The binder covers a long stretch of the surface of a bacterial acyltransferase. A helical patch lies at one end, loops bearing exposed tryptophans occupy the middle, and at the other end strands and loops set aliphatic side chains beside charged ones. All structures and outcomes described here are computed predictions, and none has been measured.

The target sequence is: MKTVLKQLKLAYYTILAKIFYPECPWIITWNPLGIQGYIFWQKIININDARHIAWPVHFTSRIGGDITVGCMTSPGYAPSTYINGLNGVDFGDNVWMGPGIKIISANHDLENYERHLSAPRMKIGNNVWLGANVILLPGVTIGHDTVVGAGAVVTKSLPANVIAVGNPAKIIKQR

The starting design, a minibinder of 64 residues, is: MEGMTLIQAAAYEQTLHIEMMEEVLRERSFLLSEKDRENYEDAYKRAKIKWYDVMELLAEEEAQ

A model of the two together, with the target as the first chain:
């Protein structure tokens, strides 16, 4: 009884996901019970101009600019995400991001606040894990399979296969 | 979370992530295509490696 009901419920949410997020099949690997809220705020209401984004974005999150993602990666799914993609941000596959992260691809020009400063595209590698409240500054690249611990402020690029924590982020383990 | 070291926080978050992935593999993987399931299984293996590294750091911290 419970197993059948659970499977019917999952099938229903899978159908909703295919209707509203047709390019995001991995959405069912997350919390499917919440998908109706994402559909309402993002696709129906278009909060924060997020309707065009192919993956679910929480109504408290603001992401914009030139952003590309790999499979199983959904920037802004976690609450309170801020991503400024003015100079470009490329995410690889399977990037895990906690709530409250800030990814800032551009700073404002101090002499003209209506402009932004140029910086290299930010690149976040495959299988990267960004803990809650991590901040990535302009031009930063994160190598594949790296863990950035909660609360870290990443001011310089990190290589692959490391664990970095703190403000500013320091490597505390290399694989 | 209050009073946790940075390593303890990372270990906690990684453990929750691993538990979630195991639940997905056990209970929801039948909804994925073969390719998506293989990708998720690889992601799980990589997450376990990261979890092991964090747990090693935690054990070292606790031994001090």
């Amino acid at each position: 009884m419970k197993t059948v009901l659970k499977q019917l419920k999952l099938a229903y949410y899978t159908i909703l996901a295919k209707i509203f997020y047709p390019e995001c099949p991995w959405i069912i690997t997350w919390n499917p019970l919440g998908i109706q809220g994402y559909i309402f705020w993002q696709k129906i209401i278009n909060i924060n101009d997020a309707r065009h984004i192919a993956w679910p974005v929480h109504f408290t999150s603001r992401i914009g600019g030139d952003i590309t993602v790999g499979c199983m990666t959904s920037p802004g799914y976690a609450p309170s995400t801020y991503i400024n993609g003015l100079n470009g941000v490329d995410f690889g596959d399977n990037v895990w991001m906690g709530p409250g992260i800030k990814i800032i691809s551009a700073n404002h020009d101090l002499e003209n606040y209506e402009r932004h400063l140029s910086a290299p595209r930010m690149k976040i590698g495959n299988n990267v894990w960004l803990g809650a409240n991590v901040i990535l500054l302009p031009g930063v690249t994160i190598g594949h399979d790296t863990v950035v611990g909660a609360g870290a402020v990443v001011t310089k690029s990190l290589p692959a296969n490391v664990i970095a924590v703190g403000n500013p982020a320091k490597i505390i383990k290399q694989r | 979370m209050e009073g946790m070291t940075l390593i303890q926080a990372a270990a906690y978050e990684q453990t929750l992530h691993i538990e979630m992935m195991e639940e997905v593999l056990r209970e929801r993987s039948f909804l994925l295509s073969e390719k998506d399931r293989e990708n998720y299984e690889d992601a799980y293996k990589r997450a376990k490696i990261k979890w092991y590294d964090v747990m090693e750091l935690l054990a070292e911290e606790e031994a001090q």

The binder lays two helices across this surface. On the first, L6 and I7 meet the target's V165 and I172, E13, Q14 and H17 gather around the target's W129, and R28 reaches the helical patch. On the second, R46 and K50 pair with the target's D145, while D53 and E56 pair with the target's R175 and K173. Each trial is compared with the parent, the best design up to that point.

The first trial is H17F, and predicted binding to the target falls sharply. In the parent, H17 on the first helix lies against the target's W96 and W129. Phenylalanine would seem a natural partner for these rings, yet the variant cannot be placed reliably on the target. The contacts offer no explanation, and the starting design remains the parent.

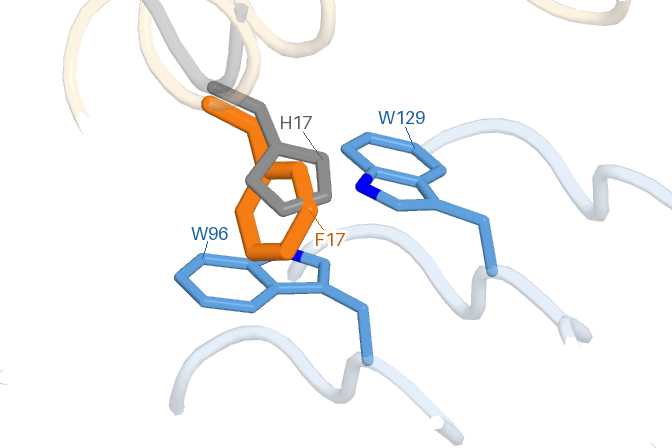
H17F overlaid on the parent's pose near W96 and W129, with the old side chain gray, the new one orange and target residues blue. Only one of the repeated predictions is pictured each time, with dashes for its possible hydrogen bonds; the discussion ignores those that don't recur across predictions.

The complex of the H17F, R28K variant is predicted to be much weaker than the parent's. Binder R28 rests against the target's L10 and P32 and hydrogen-bonds to the backbone of its I28 and W30. Lysine keeps the charge but has fewer hydrogen-bond donors. No dependable binding mode emerges, but H17F does that alone, so the lysine's effect is hidden.

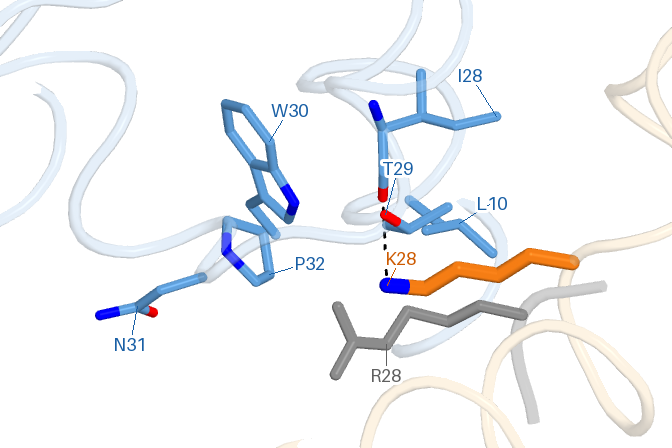
R28K beside the target's L10, I28, W30 and P32.

Next come A9R and Q14Y on the first helix, and the computed outcome is a large improvement. A9 has no lasting contact, whereas R9 reaches the target's A150. Y14 keeps the glutamine's contact with the target's W129 and extends to V147, plausibly because a broad ring can cover both nonpolar surfaces. Farther along, binder R28 shifts its backbone hydrogen bonding to the target's T29. The mutations share the credit, and both pass into the new parent.

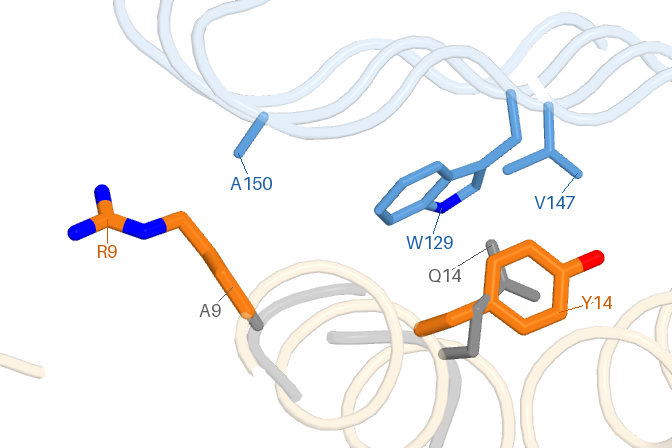
Q14Y and A9R with the target's W129, V147 and A150.

V24P with L32R is expected to leave the binder far less able to bind. V24 touches the target's T29, and L32, in the loop between the binder's helices, nestles against the target's W26, T29 and M72. The variant finds no well-defined position. Proline may disrupt the first helix, and arginine brings charge to a largely nonpolar site; either could be responsible.

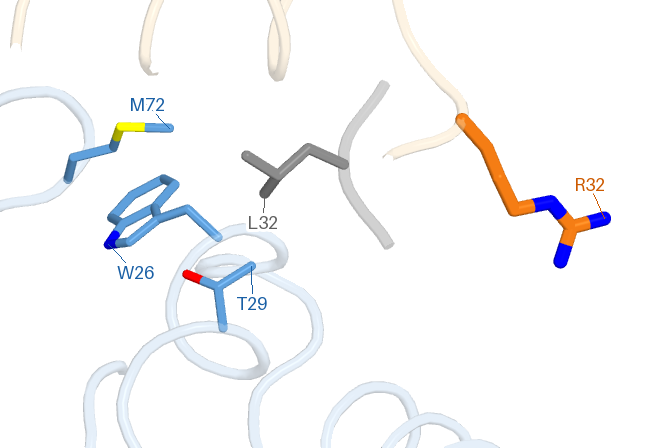
L32R overlaid on the parent's pose near the target's W26, T29 and M72.

Following H17F and V54I, the complex shows improved binding in the model. F17 lies against the target's W96 and W129, as histidine does, but presents a wholly nonpolar ring. I54, on the second helix, grazes the target's V147 as well as the I163 that valine brushes. Since H17F fares badly in the starting design, its effect appears to depend on the surrounding sequence, perhaps on Y14 or I54. Both mutations are kept.

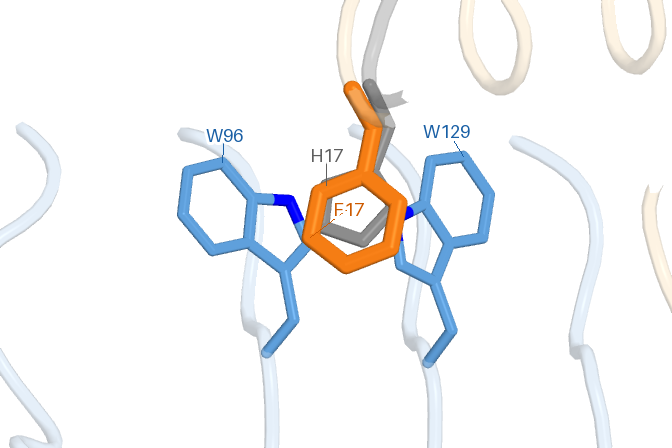
H17F beside the target's W96 and W129.

With Y14F and Y40F, predicted binding drops steeply. In the parent, Y14 covers the target's W129 and V147, and Y40 on the second helix meets the target's T29 and M72. Each mutation removes only a hydroxyl, yet the model no longer settles on a binding arrangement. This suggests that at least one tyrosine supplies more than its ring.

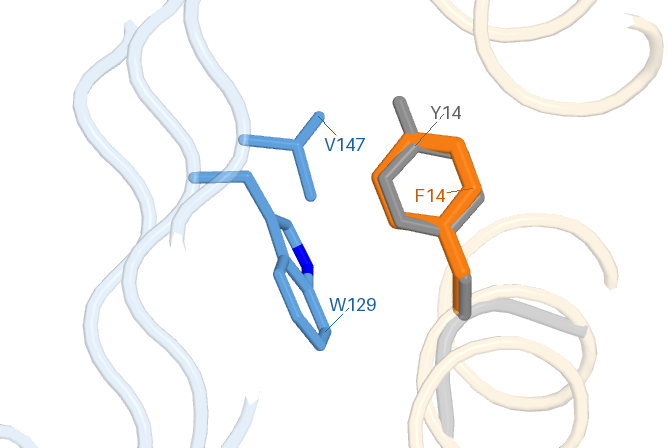
Y14F overlaid on the parent's pose near the target's W129 and V147.

The E13I, F17T variant is predicted to bind far less tightly than the parent. E13 and F17, a helical turn apart, both lean on the target's W129, and F17 also meets W96. The variant's placement is uncertain. Both replacements are shorter and β-branched, so they may reach the tryptophans poorly and weaken the helix.

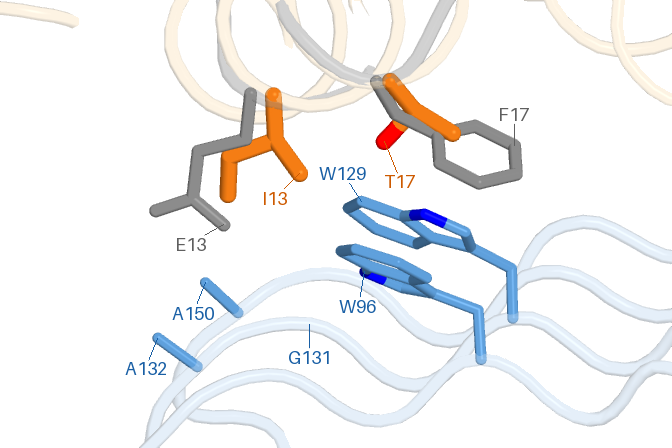
E13I and F17T overlaid on the parent's pose near the target's W96 and W129.

A single mutation, N39Y, is made on the second helix, and the modelled result is a large decline. N39 only skims the target's M72, and with tyrosine there the binder has no convincing placement. A lightly contacting residue need not have room to grow, and the ring may simply be too bulky here.

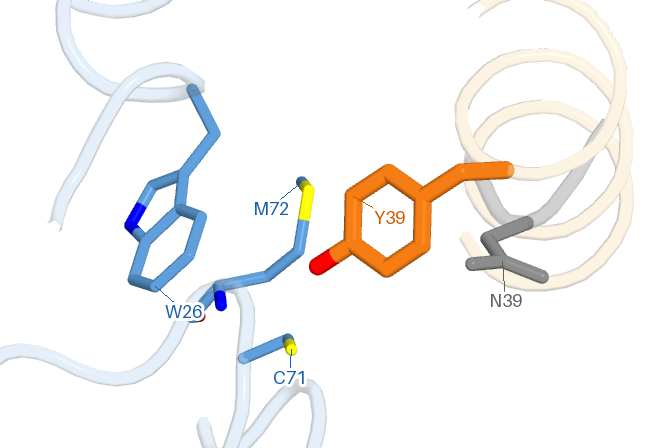
N39Y near the target's W26, C71 and M72.

F30A with L57I is predicted to make the binder much less able to hold the target. Binder position 30 has no persistent target contact before or after. L57, late in the second helix, touches the target's I172 and K173, but isoleucine retains only K173. Binder L32 also loses the target's T29. The altered branching may cost useful nonpolar contact, although an indirect effect of F30A is possible.

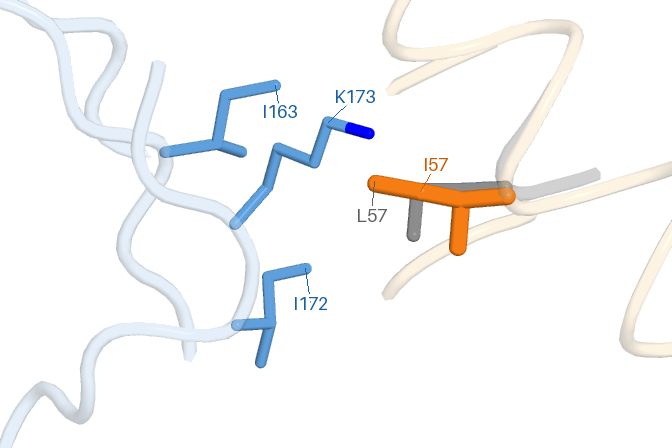
L57I beside the target's I163, I172 and K173.

After E13Q and L57M, computed binding is severely impaired. Q13 still touches the target's W129, and M57 still touches its I172 and K173. The losses lie elsewhere, as binder I7 parts from the target's I172 and R9 from its A150. These conservative mutations may together loosen the start of the first helix.

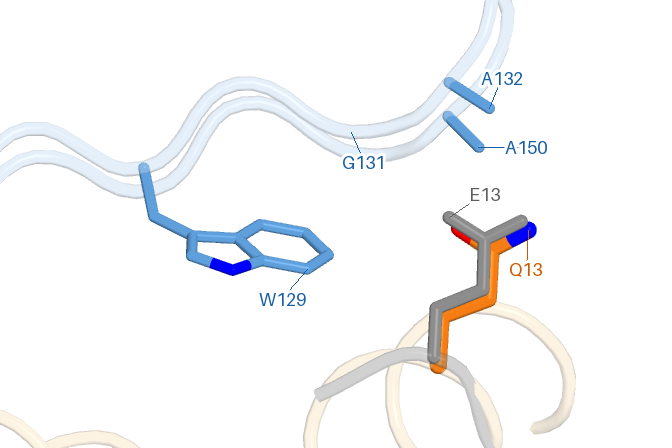
E13Q near the target's W129, A132 and A150.

Binding after E13M and F17L is predicted to be greatly reduced. The parent's contacts with the target's W96 and W129 give way to a complex with no reliable geometry. Both new side chains are hydrophobic and favor helices, which suggests that these qualities are not enough to replace the glutamate and the aromatic ring together.

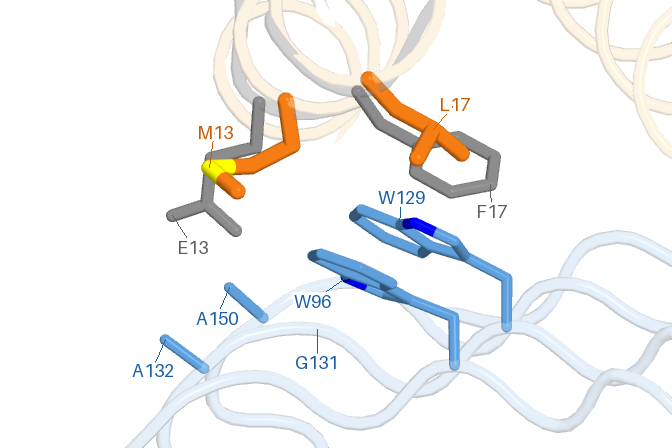
E13M and F17L overlaid on the parent's pose near the target's W96 and W129.

The complex with the E13Q, K50V variant is modelled as far weaker than the parent's. K50, on the second helix, hydrogen-bonds to the backbone of the target's D145 and lies along V147, close to the like-charged R175. Valine removes that repulsion but has neither the reach nor the donor group, and the binder's position becomes indeterminate. E13Q, beside the target's W129, may share the blame.

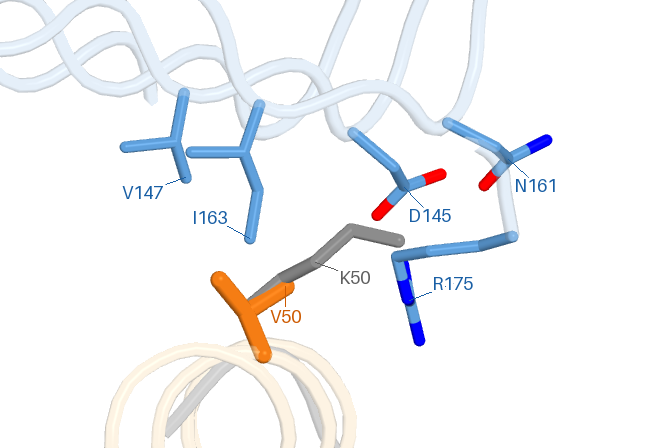
K50V near the target's D145, V147 and R175.

The next mutation is K50R, and the predicted outcome is an improvement. Arginine keeps the hydrogen bond to the backbone of the target's D145 and the contact with V147, and now lies against the target's R175. Flat guanidinium groups can stack despite their like charges, which may help here. Elsewhere, binder N39 gains a hydrogen bond to the target's N94, A43 touches the same residue, and L32 meets the target's M72. This variant becomes the parent.

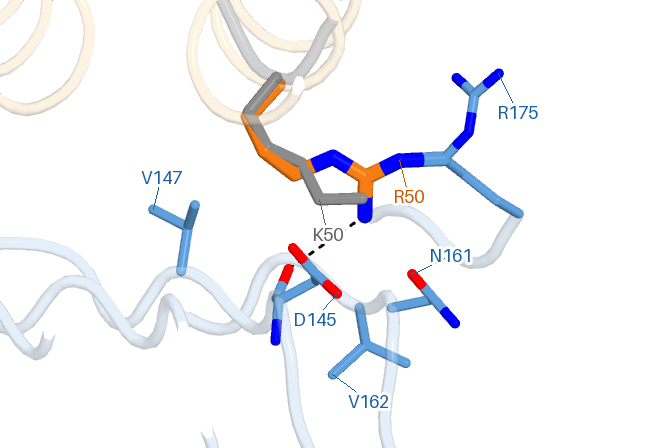
K50R among the target's D145, V147 and R175.

R28K with F30H is expected to leave the binder far less able to bind. Binder R28 hydrogen-bonds to the backbone of the target's T29 and rests against T29 and P32, whereas lysine only grazes this patch. H30 gives up the phenylalanine's faint contact with the target's L10. The binder's L32 also loses the target's M72, and N39 its bond to the target's N94, suggesting that this whole end loosens.

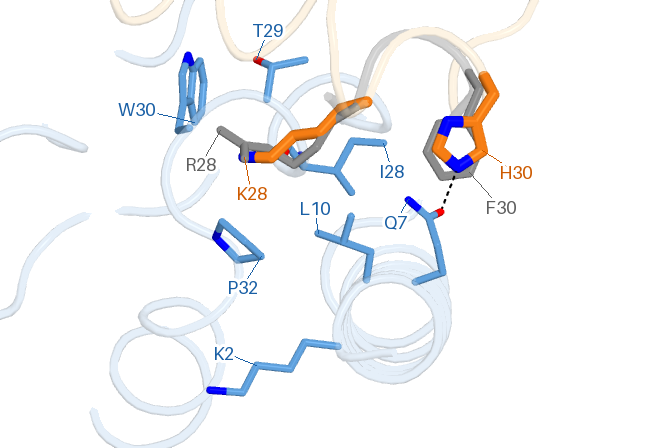
R28K and F30H near the target's L10, T29 and P32.

Following Y14M and N39S, the complex shows much poorer predicted binding. M14 keeps the target's W129 but loses V147, and binder M20 slips from the target's W96. S39 merely brushes the target's M72 and lacks the asparagine's hydrogen bond to N94. Each mutation gives up an interaction, so either may contribute.

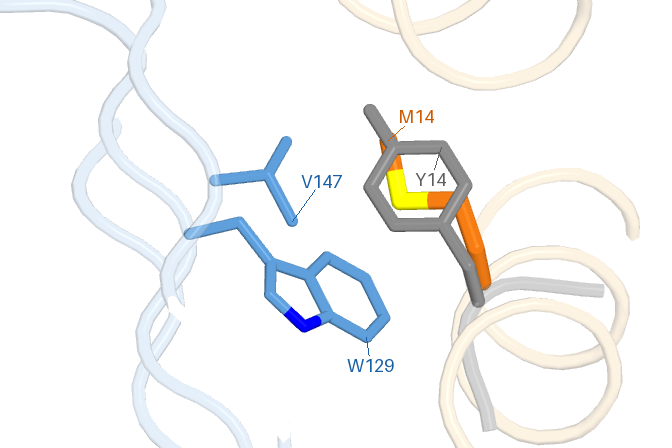
Y14M beside the target's W129 and V147.

With R28K alone, predicted binding is reduced. Lysine still touches the target's P32, but its backbone hydrogen bond goes to W30 rather than T29. Binder L32 loses the target's W26 and M72, and N39 its bond to the target's N94; a new salt bridge from R50 to the target's D145 does not compensate. Arginine seems to hold this end in better register, and the milder decline suggests that F30H adds a cost of its own.

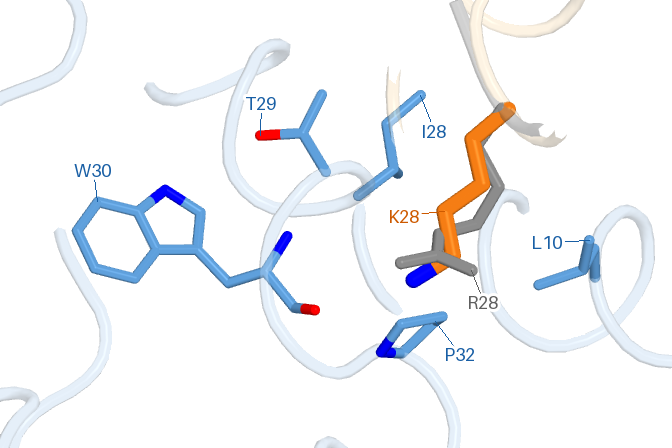
R28K beside the target's T29, W30 and P32.

The Y14F variant is computed to bind less tightly than the parent. F14 touches the target's W129 and V147 just as tyrosine does, although binder M20 loses the target's W96. The hydroxyl evidently matters to the prediction, but these contacts do not reveal why.

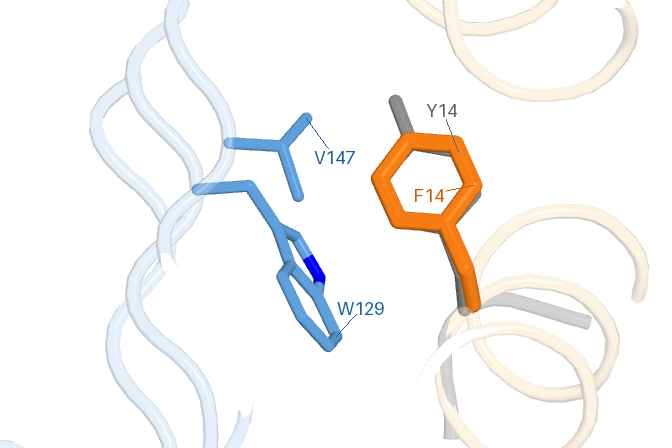
Y14F beside the target's W129 and V147.

F17E and I49T are introduced together, and the modelled outcome is a steep decline. Glutamate puts a charge where F17 meets the target's W96 and W129, while threonine trims the nonpolar surface that I49 offers to the target's R175. No stable placement is found. Burying an acid against the tryptophans is a plausible cause, though the two effects cannot be separated.

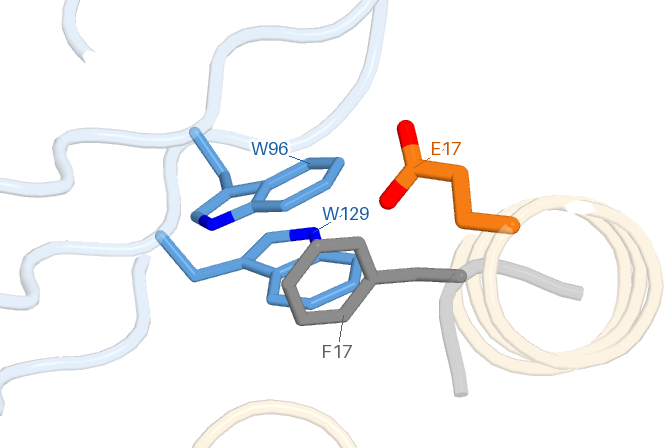
F17E near the target's W96 and W129.

R28L with I49E is predicted to weaken binding greatly. Binder L28 touches the target's L10 and P32 but cannot make the side-chain hydrogen bond to the backbone of T29. As with lysine at this position, L32 loses the target's W26 and M72, and N39 its bond to the target's N94. E49 makes only glancing contact with the target's R175, so the opposite charges yield no salt bridge to replace the isoleucine's packing.

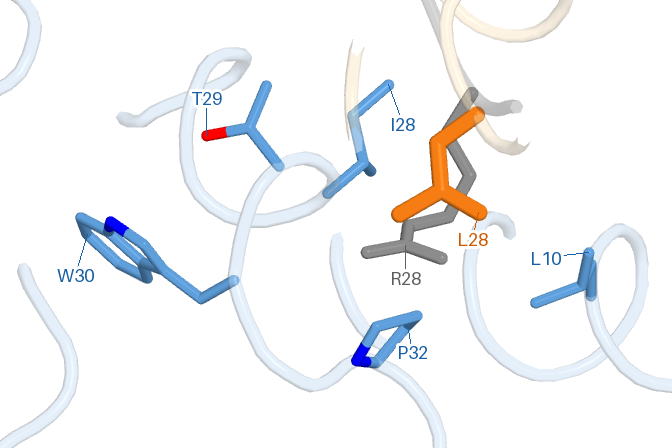
R28L near the target's L10, T29 and P32.

The best design overall is the K50R variant, which also carries A9R, Q14Y, H17F and V54I. It is predicted to bind far better than the starting design, with a confidently modelled interface.

Its sequence is: MEGMTLIQRAAYEYTLFIEMMEEVLRERSFLLSEKDRENYEDAYKRAKIRWYDIMELLAEEEAQ

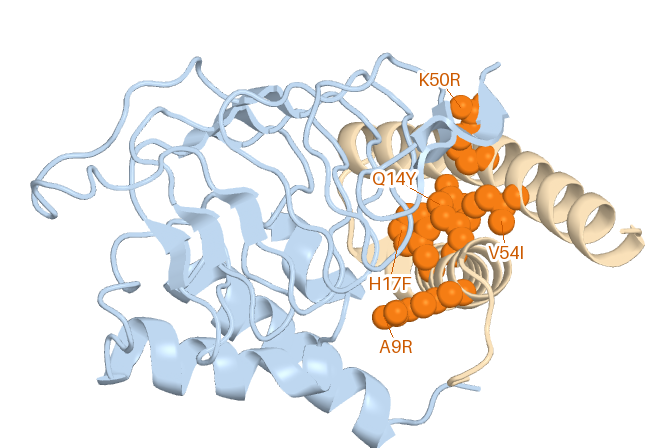
The final complex, with the target pale blue, the binder pale orange and the side chains that differ from the start as orange spheres.

At the target's W96 and W129, the predictions favor aromatic cover: tyrosine at binder position 14, reaching on to V147, and phenylalanine at 17, the latter only in the company of Y14, R9 and I54. They also favor keeping E13, which touches the target's W129 and finally hydrogen-bonds to the backbone of its A132, although it is never mutated alone.

On either side, the model prefers arginine to lysine for engaging the target's backbone, with binder R28 at T29 and R50 at D145. Binder position 39 suits asparagine, which bonds to the target's N94, and tyrosine there is strongly disfavored. Evidence from paired mutations supports keeping L32 against the target's W26 and M72, I49 against its R175, and L57 against its I172. The salt bridges from binder R46, D53 and E56 are present in the final complex but untested.

The predictions argue against losing the ring at binder position 17, removing the hydroxyl at 14, or shortening either backbone-binding arginine. Even conservative mutations call for caution on this surface, because their predicted cost often comes with lost contacts elsewhere along the binder.